Side-chain recognition between a minibinder and an integrative and conjugative element protein

The target was an integrative and conjugative element protein, or possibly one domain of it, with this sequence: MTIIERLEEKVTRQESKVARETEKLADYREQLETAMFATFKRRQSISHMSFEEALDHAFGRERQFDDSEFRKDEMSE

The starting design was a helical minibinder of 80 residues: SRLQDEAAQKFVVAVHLVQRGREDDLDFIARLIDEAKAKADEIDAEPDGEISPSLKEQVNRAQDRLVRHFDELKRRLAAQ

Folding the sequences together gives this model.
């Protein structure tokens, strides 16, 4: 076996490993999406929130810190 | 409702990843934002009798907010 043939074999094996790991990553990402959506739907159902209110909860603190209209109302109370 | 759920799925995951703030997630976040935009466009194209104008506006505002937070993340990571 030549040095070139040996290196070509290493490249082929490495390409196969990358392909398998890419498939696993895609599978894990799909599982993450499914799990997070299930959690979101359960919270929306329990809280009886509108779609936008539920998304505001998912966004977390960004809404409270970036919304000057709400800042006025909060200061009054 | 199916379109709303599909959009929400992409929004929720993208928001989580933007908040986590990892550079390794940037390509995945960009793809999620593209998919969320496609769903927002599908929702916007629905007749008003099937999807109310108020819901269409909510989805488009959520999309705009997501894009702004992603742009902020990209700027923060570029400054490191």
């Amino acid at each position: 076996m030549t040095i070139i043939e040996r290196l070509e074999e290493k490249v082929t094996r490495q390409e196969s490993k990358v392909a398998r790991e890419t498939e696993k990553l895609a599978d894990y990402r799909e599982q993450l999406e499914t799990a997070m959506f299930a959690t979101f739907k359960r919270r929306q159902s329990i809280s009886h929130m509108s779609f936008e209110e539920a998304l505001d909860h998912a966004f977390g603190r960004e809404r409270q810190f970036d919304d000057s209209e709400f800042r006025k109302d909060e200061m009054s109370e | 409702s199916r379109l709303q759920d599909e959009a929400a799925q992409k929004f929720v995951v993208a928001v989580h990843l933007v908040q986590r703030g990892r550079e390794d997630d940037l390509d995945f976040i960009a793809r999620l934002i593209d998919e969320a935009k496609a769903k927002a466009d599908e929702i916007d194209a629905e007749p008003d009798g099937e999807i109310s104008p108020s819901l269409k506006e909510q989805v488009n505002r959520a999309q705009d907010r997501l894009v702004r937070h992603f742009d902020e993340l990209k700027r923060r990571l570029a400054a490191q």

The target's site was largely helical. One stretch ran from Arg29 to Lys41, mixing charged side chains with Leu32, Met36, Phe37 and Phe40. Another ran from Phe51 to Gln64 and included Leu55 and Phe59. All structures and changes in binding were computed, and none was checked by experiment. Each round was compared with the template, meaning the best design up to that point.

With Q9W, in the first round, the binder was predicted to grip the target worse. Neither the glutamine nor the bulkier tryptophan version of helix 1 could be placed reliably on the target, so no contact explained the loss.

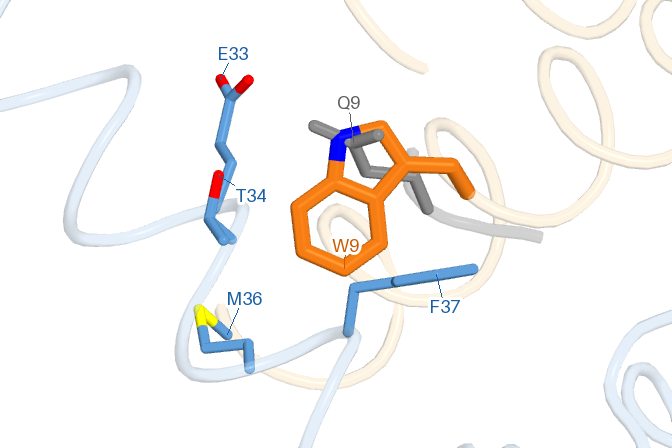
Q9W near target Glu33, Thr34, Met36 and Phe37, with the old side chain gray, the new one orange and target residues blue. In every panel, a dashed line is a polar contact in that particular model; the text goes by what most predictions agree on, which may be fewer bonds.

The V12L+Q58A mutations left predicted affinity about the same. They enlarged a nonpolar side chain on helix 1 and trimmed a polar one on helix 3. The binding arrangement stayed uncertain, and the starting design remained the template.

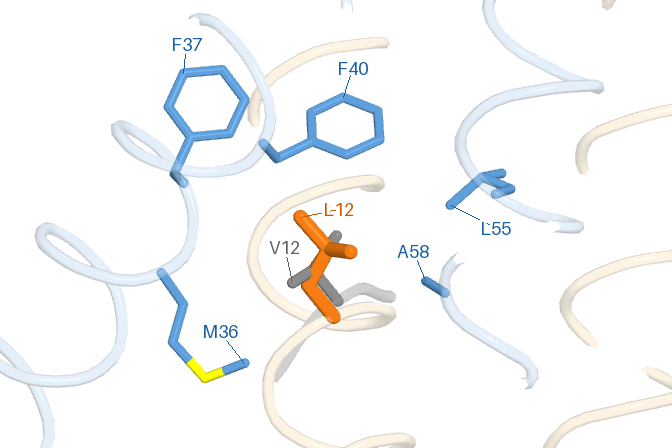
V12L with target Met36, Phe37, Phe40 and Leu55.

For Q4M+V12L, binding was expected to hold. Both mutations added nonpolar surface to helix 1, but this did not settle the binder into a definite position.

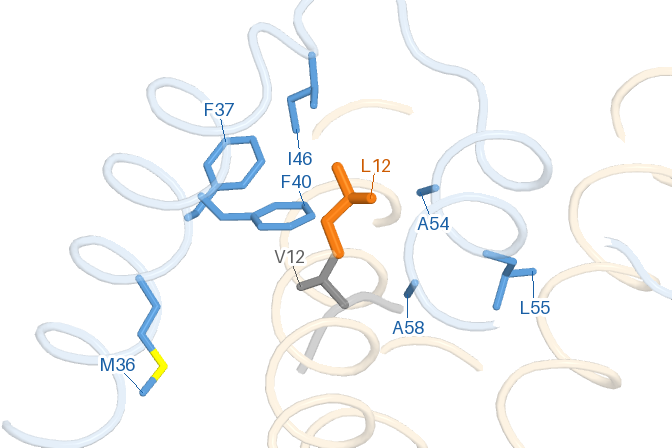
V12L with target residues including Met36, Phe40, Ile46 and Leu55.

Once Q9M+Q19R was introduced, the modelled binder was neither tighter nor weaker. Exchanging these helix 1 glutamines for a flexible nonpolar side chain and a positive one left the interface unresolved.

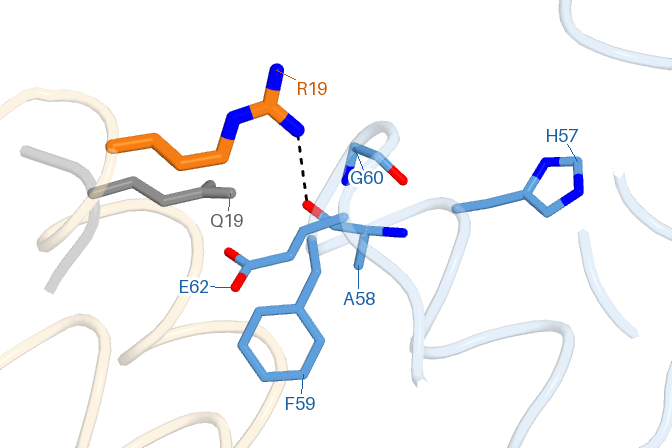
Q19R with target His57, Phe59 and Glu62.

With V15Y, the predicted grip was about the same. An aromatic ring replaced a small branched side chain on helix 1, again without yielding a dependable complex.

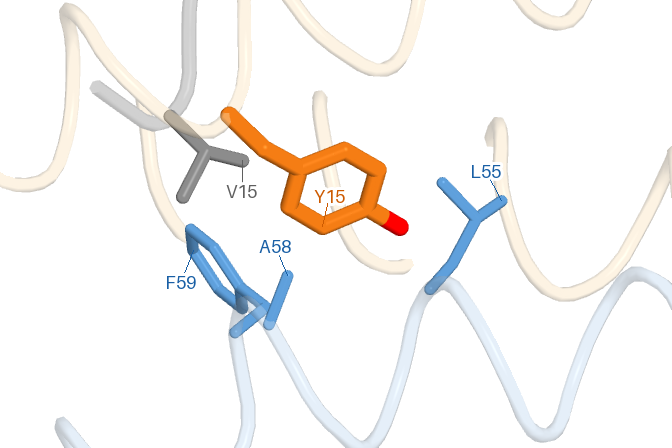
V15Y with target Leu55, Ala58 and Phe59.

The H16R mutation compromised computed affinity. It put a longer, positively charged side chain on helix 1, but with neither version securely docked, the cause was unclear. The template was still the starting design.

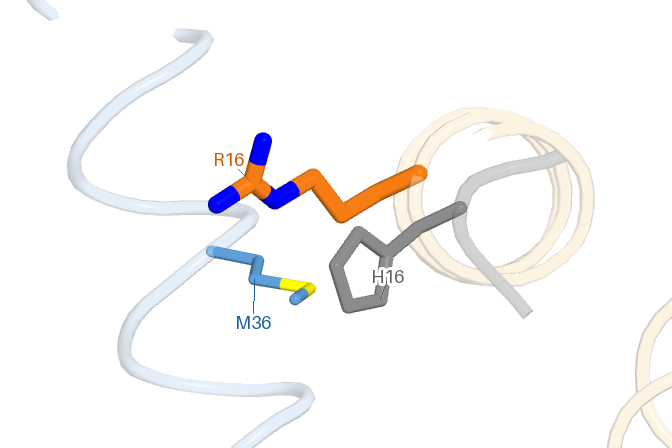
H16R with target Met36.

For A7F, binding was expected to rise sharply. The binder now took up a well-defined position, with Phe7 of helix 1 resting against target Leu55. The ring probably reached nonpolar surface that the methyl group of alanine could not, anchoring the helix. This variant became the template.

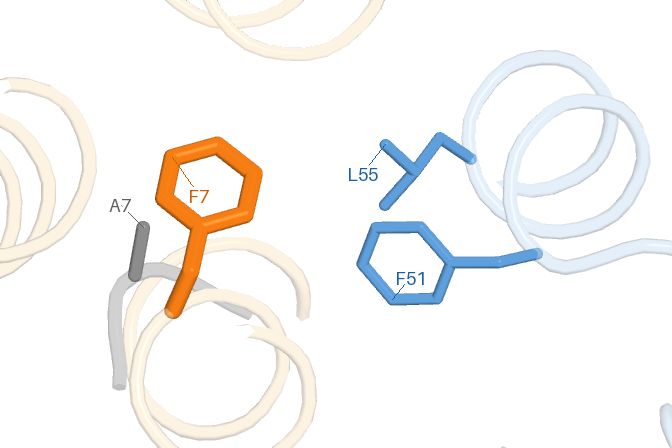
A7F with target Phe51 and Leu55.

Once Q9R was added, the design became a tighter binder in the prediction. Gln9 had simply lain against target Phe37. Arg9 kept that contact, extended along target Glu33 and Thr34, hydrogen-bonded to Thr34 and formed a salt bridge with Glu30. Binder Lys10 also met target Glu33.

Arginine seemed suited to this acidic edge because its long stem could pack while its charged tip found polar partners. Tryptophan and methionine had offered no such charge, although they were tried before Phe7 was present. Q9R was carried forward.

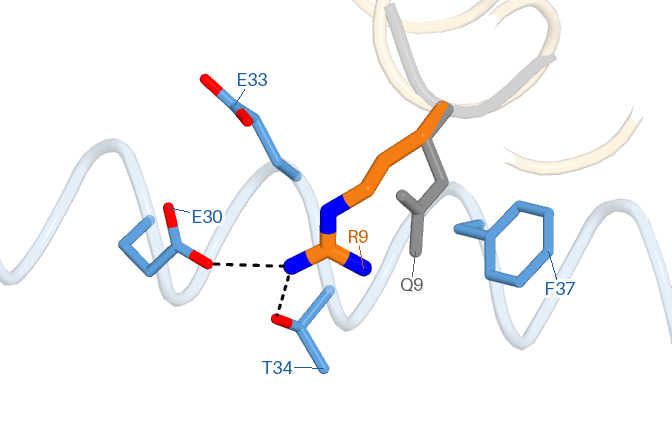
Q9R with target Glu30, Glu33, Thr34 and Phe37.

With V13L+Q58A, the binder was predicted to grip better. On helix 1, Val13 had touched target Glu33 and Met36, whereas Leu13 touched Leu32 and Glu33. On helix 3, Ala58 lay against target Glu52, as the glutamine had. Binder Arg9 gained a salt bridge to target Glu33 but stopped packing against Thr34, and binder Gln19 lost its hydrogen bond to the backbone of target Phe59.

The longer reach of leucine, the smaller size of alanine or the added charge pairing might have helped, but neither mutation was tried alone. Both entered the template.

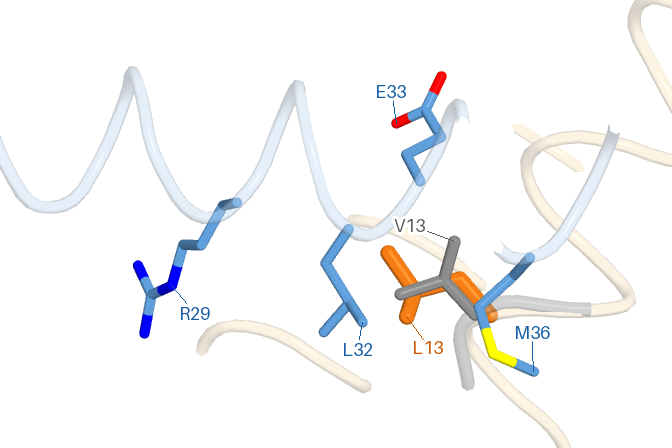
V13L with target Arg29, Leu32, Glu33 and Met36.

The A58L mutation lowered predicted affinity. Leucine retained the contact with target Glu52 and reached Phe51, but binder Ala62 parted from target Leu55. The larger side chain may have propped helix 3 away from the surface, so that a local gain cost packing a turn further along. Ala58 stayed.

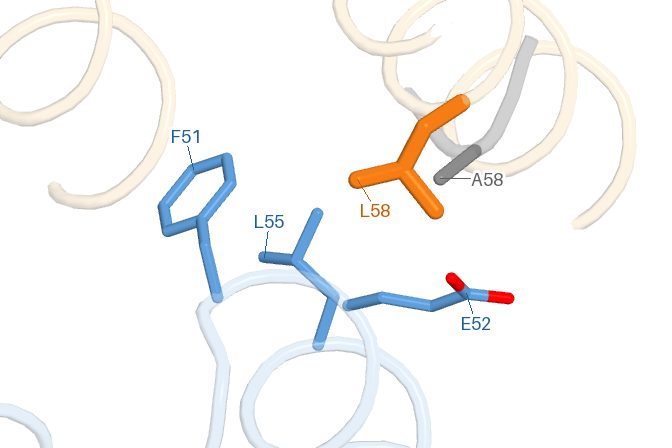
A58L with target Phe51, Glu52 and Leu55.

For V59M, computed binding held about level. Val59 on helix 3 had only grazed target Phe51 and Leu55, while methionine settled against Phe51. Binder Gln19 regained its hydrogen bond to the target Phe59 backbone, and binder Arg65 paired with target Asp56. These additions brought no clear benefit, and the mutation was not kept.

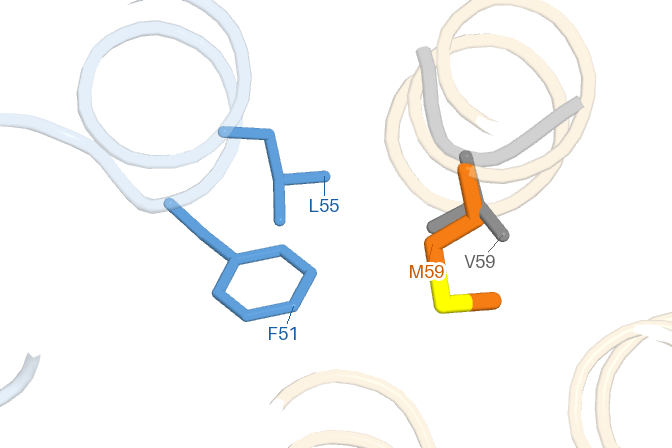
V59M with target Phe51 and Leu55.

Once H16Y+F28W was introduced, predicted binding was neither tighter nor weaker. Each larger ring kept its predecessor's partner: target Met36 for position 16, and target Arg29 for position 28 on helix 2. Binder Phe11 and Leu55 gained contacts with target Ala58 and Glu52, respectively, and binder Arg61 formed a salt bridge with target Asp56. The original rings apparently sufficed, and the template retained them.

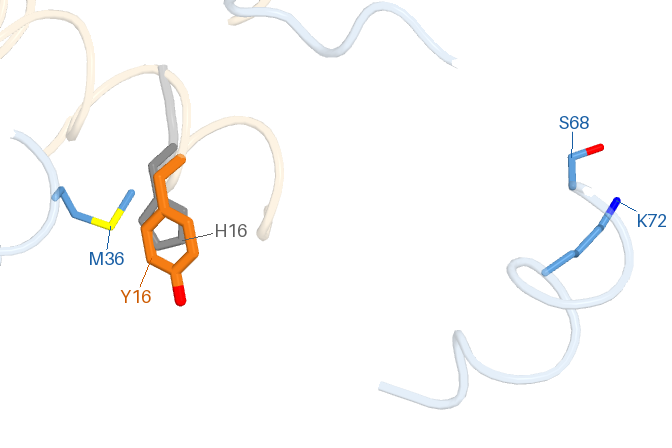
H16Y with target Met36, Ser68 and Lys72.

With F7Y, the modelled grip was about the same. Tyrosine covered target Leu55 as phenylalanine had, while binder Phe11 again reached target Ala58 and binder Arg61 paired with target Asp56. The shared ring appeared to be what mattered, with the hydroxyl merely tolerated. Phe7 remained.

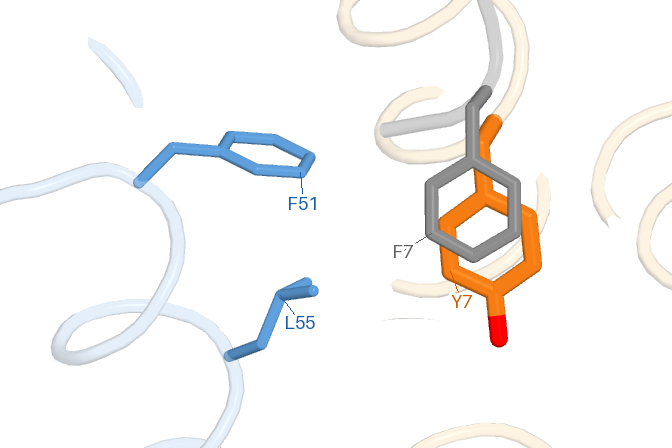
F7Y with target Phe51 and Leu55.

The F28V mutation compromised predicted affinity and was set aside. Valine still touched target Arg29, and binder Gln19 recovered its hydrogen bond to the target Phe59 backbone, so the contacts alone did not explain the loss. A broad aromatic face may lie against arginine better than valine can, which would also fit the tolerance of tryptophan here.

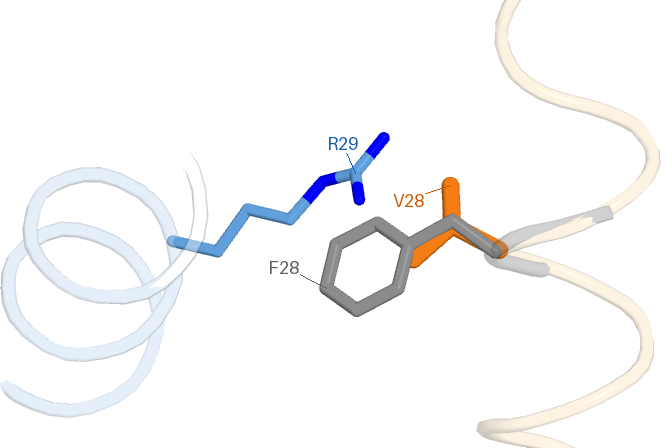
F28V with target Arg29.

For F7E+L66F, binding was expected to fall steeply. In the template, Phe7 rested on target Leu55 and Leu66 of helix 3 on target Phe59, but the variant could no longer be positioned with confidence. Putting a charge in place of a ring beside a nonpolar residue was a likely cause, given the earlier results at position 7. Crowding by Phe66 could also have contributed, and neither mutation was kept.

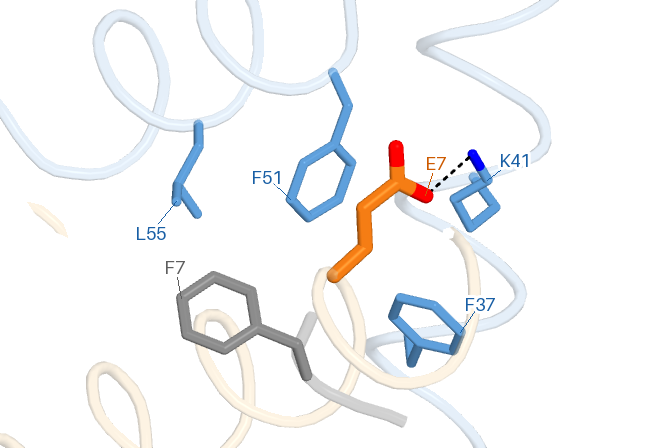
F7E with target Phe37, Lys41, Phe51 and Leu55.

Once A8E was introduced, the design became a weaker binder in the prediction. Ala8 on helix 1 had nestled among target Phe37, Phe40 and Phe51. Glutamate kept those neighbours and added a salt bridge to target Lys41, while binder Val59 gained packing against target Phe51. Fitting a larger, charged group among the rings probably cost more than the salt bridge returned. Ala8 was retained.

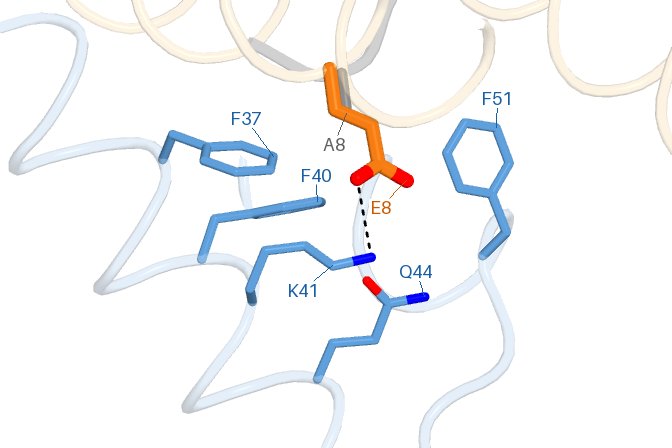
A8E with target Phe37, Phe40, Lys41 and Phe51.

With L66M, the binder was predicted to grip about as well as before. Methionine only brushed target Phe59, against which leucine had packed. Binder Phe11 met target Ala58, however, and binder Gln19 hydrogen-bonded to the target Phe59 backbone, perhaps compensating. The template was unchanged.

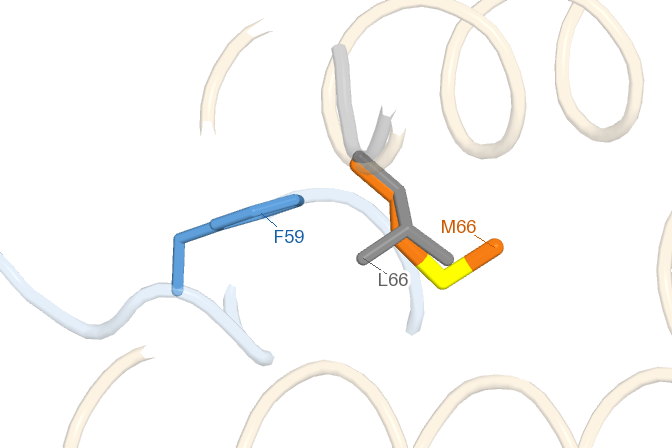
L66M with target Phe59.

The R65L mutation spared computed affinity. Arg65 on helix 3 had both leaned on target Phe59 and hydrogen-bonded to its backbone, and leucine preserved only the packing. Binder Phe11 and Val15 gained contact with target Ala58, as did binder Leu55 with target Glu52. The hydrogen bond thus seemed dispensable or replaceable, but the mutation was not adopted.

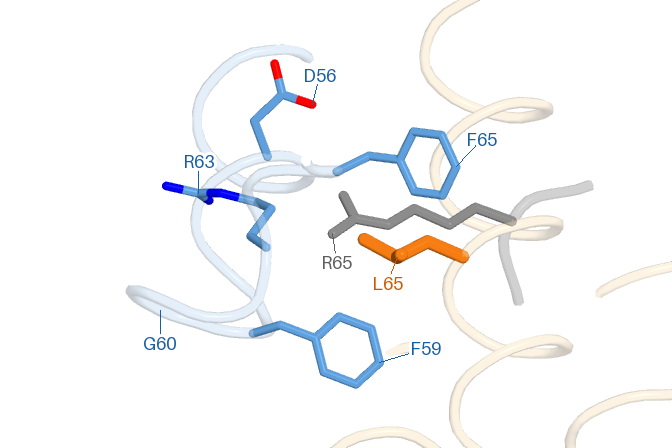
R65L with target Asp56, Phe59, Gly60 and Arg63.

The best design in the series carried A7F+Q9R+V13L+Q58A. It had a confidently modelled interface and was predicted to bind far better than the starting design. Its sequence was: SRLQDEFARKFVLAVHLVQRGREDDLDFIARLIDEAKAKADEIDAEPDGEISPSLKEAVNRAQDRLVRHFDELKRRLAAQ

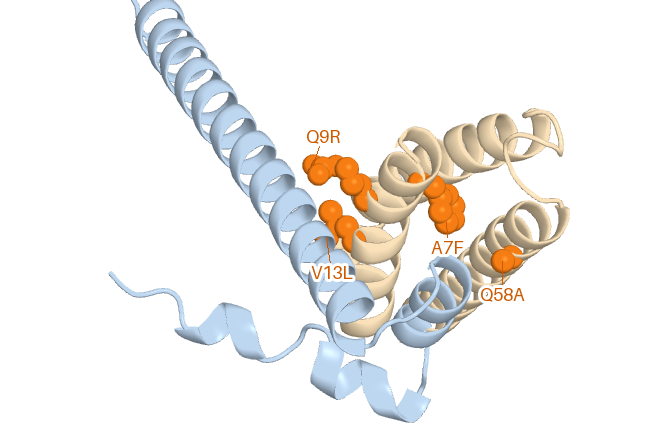
The whole final complex, with the target pale blue, the binder pale orange and side chains that differ from the start as orange spheres.

Overall, the predictions favored a binder that laid helix 1 across the target's nonpolar surface. The clearest preferences were an aromatic ring at position 7 against target Leu55, a small uncharged residue at position 8 among target Phe37, Phe40 and Phe51, and arginine at position 9 beside target Glu30 and Glu33. Binder Leu13 and Ala58 were favored as a pair, and an aromatic residue at position 28 suited target Arg29. Binder Phe11, Val15, Arg65, Leu66 and His69 gathered around target Phe59, where leucine at 65 or methionine at 66 served about equally well.

The predictions argued against glutamate at position 8 and probably at 7, against the bulk of leucine at 58, and against shrinking the ring at 28 to valine. They favored matching each side chain's size and polarity to its surroundings over simply adding contacts.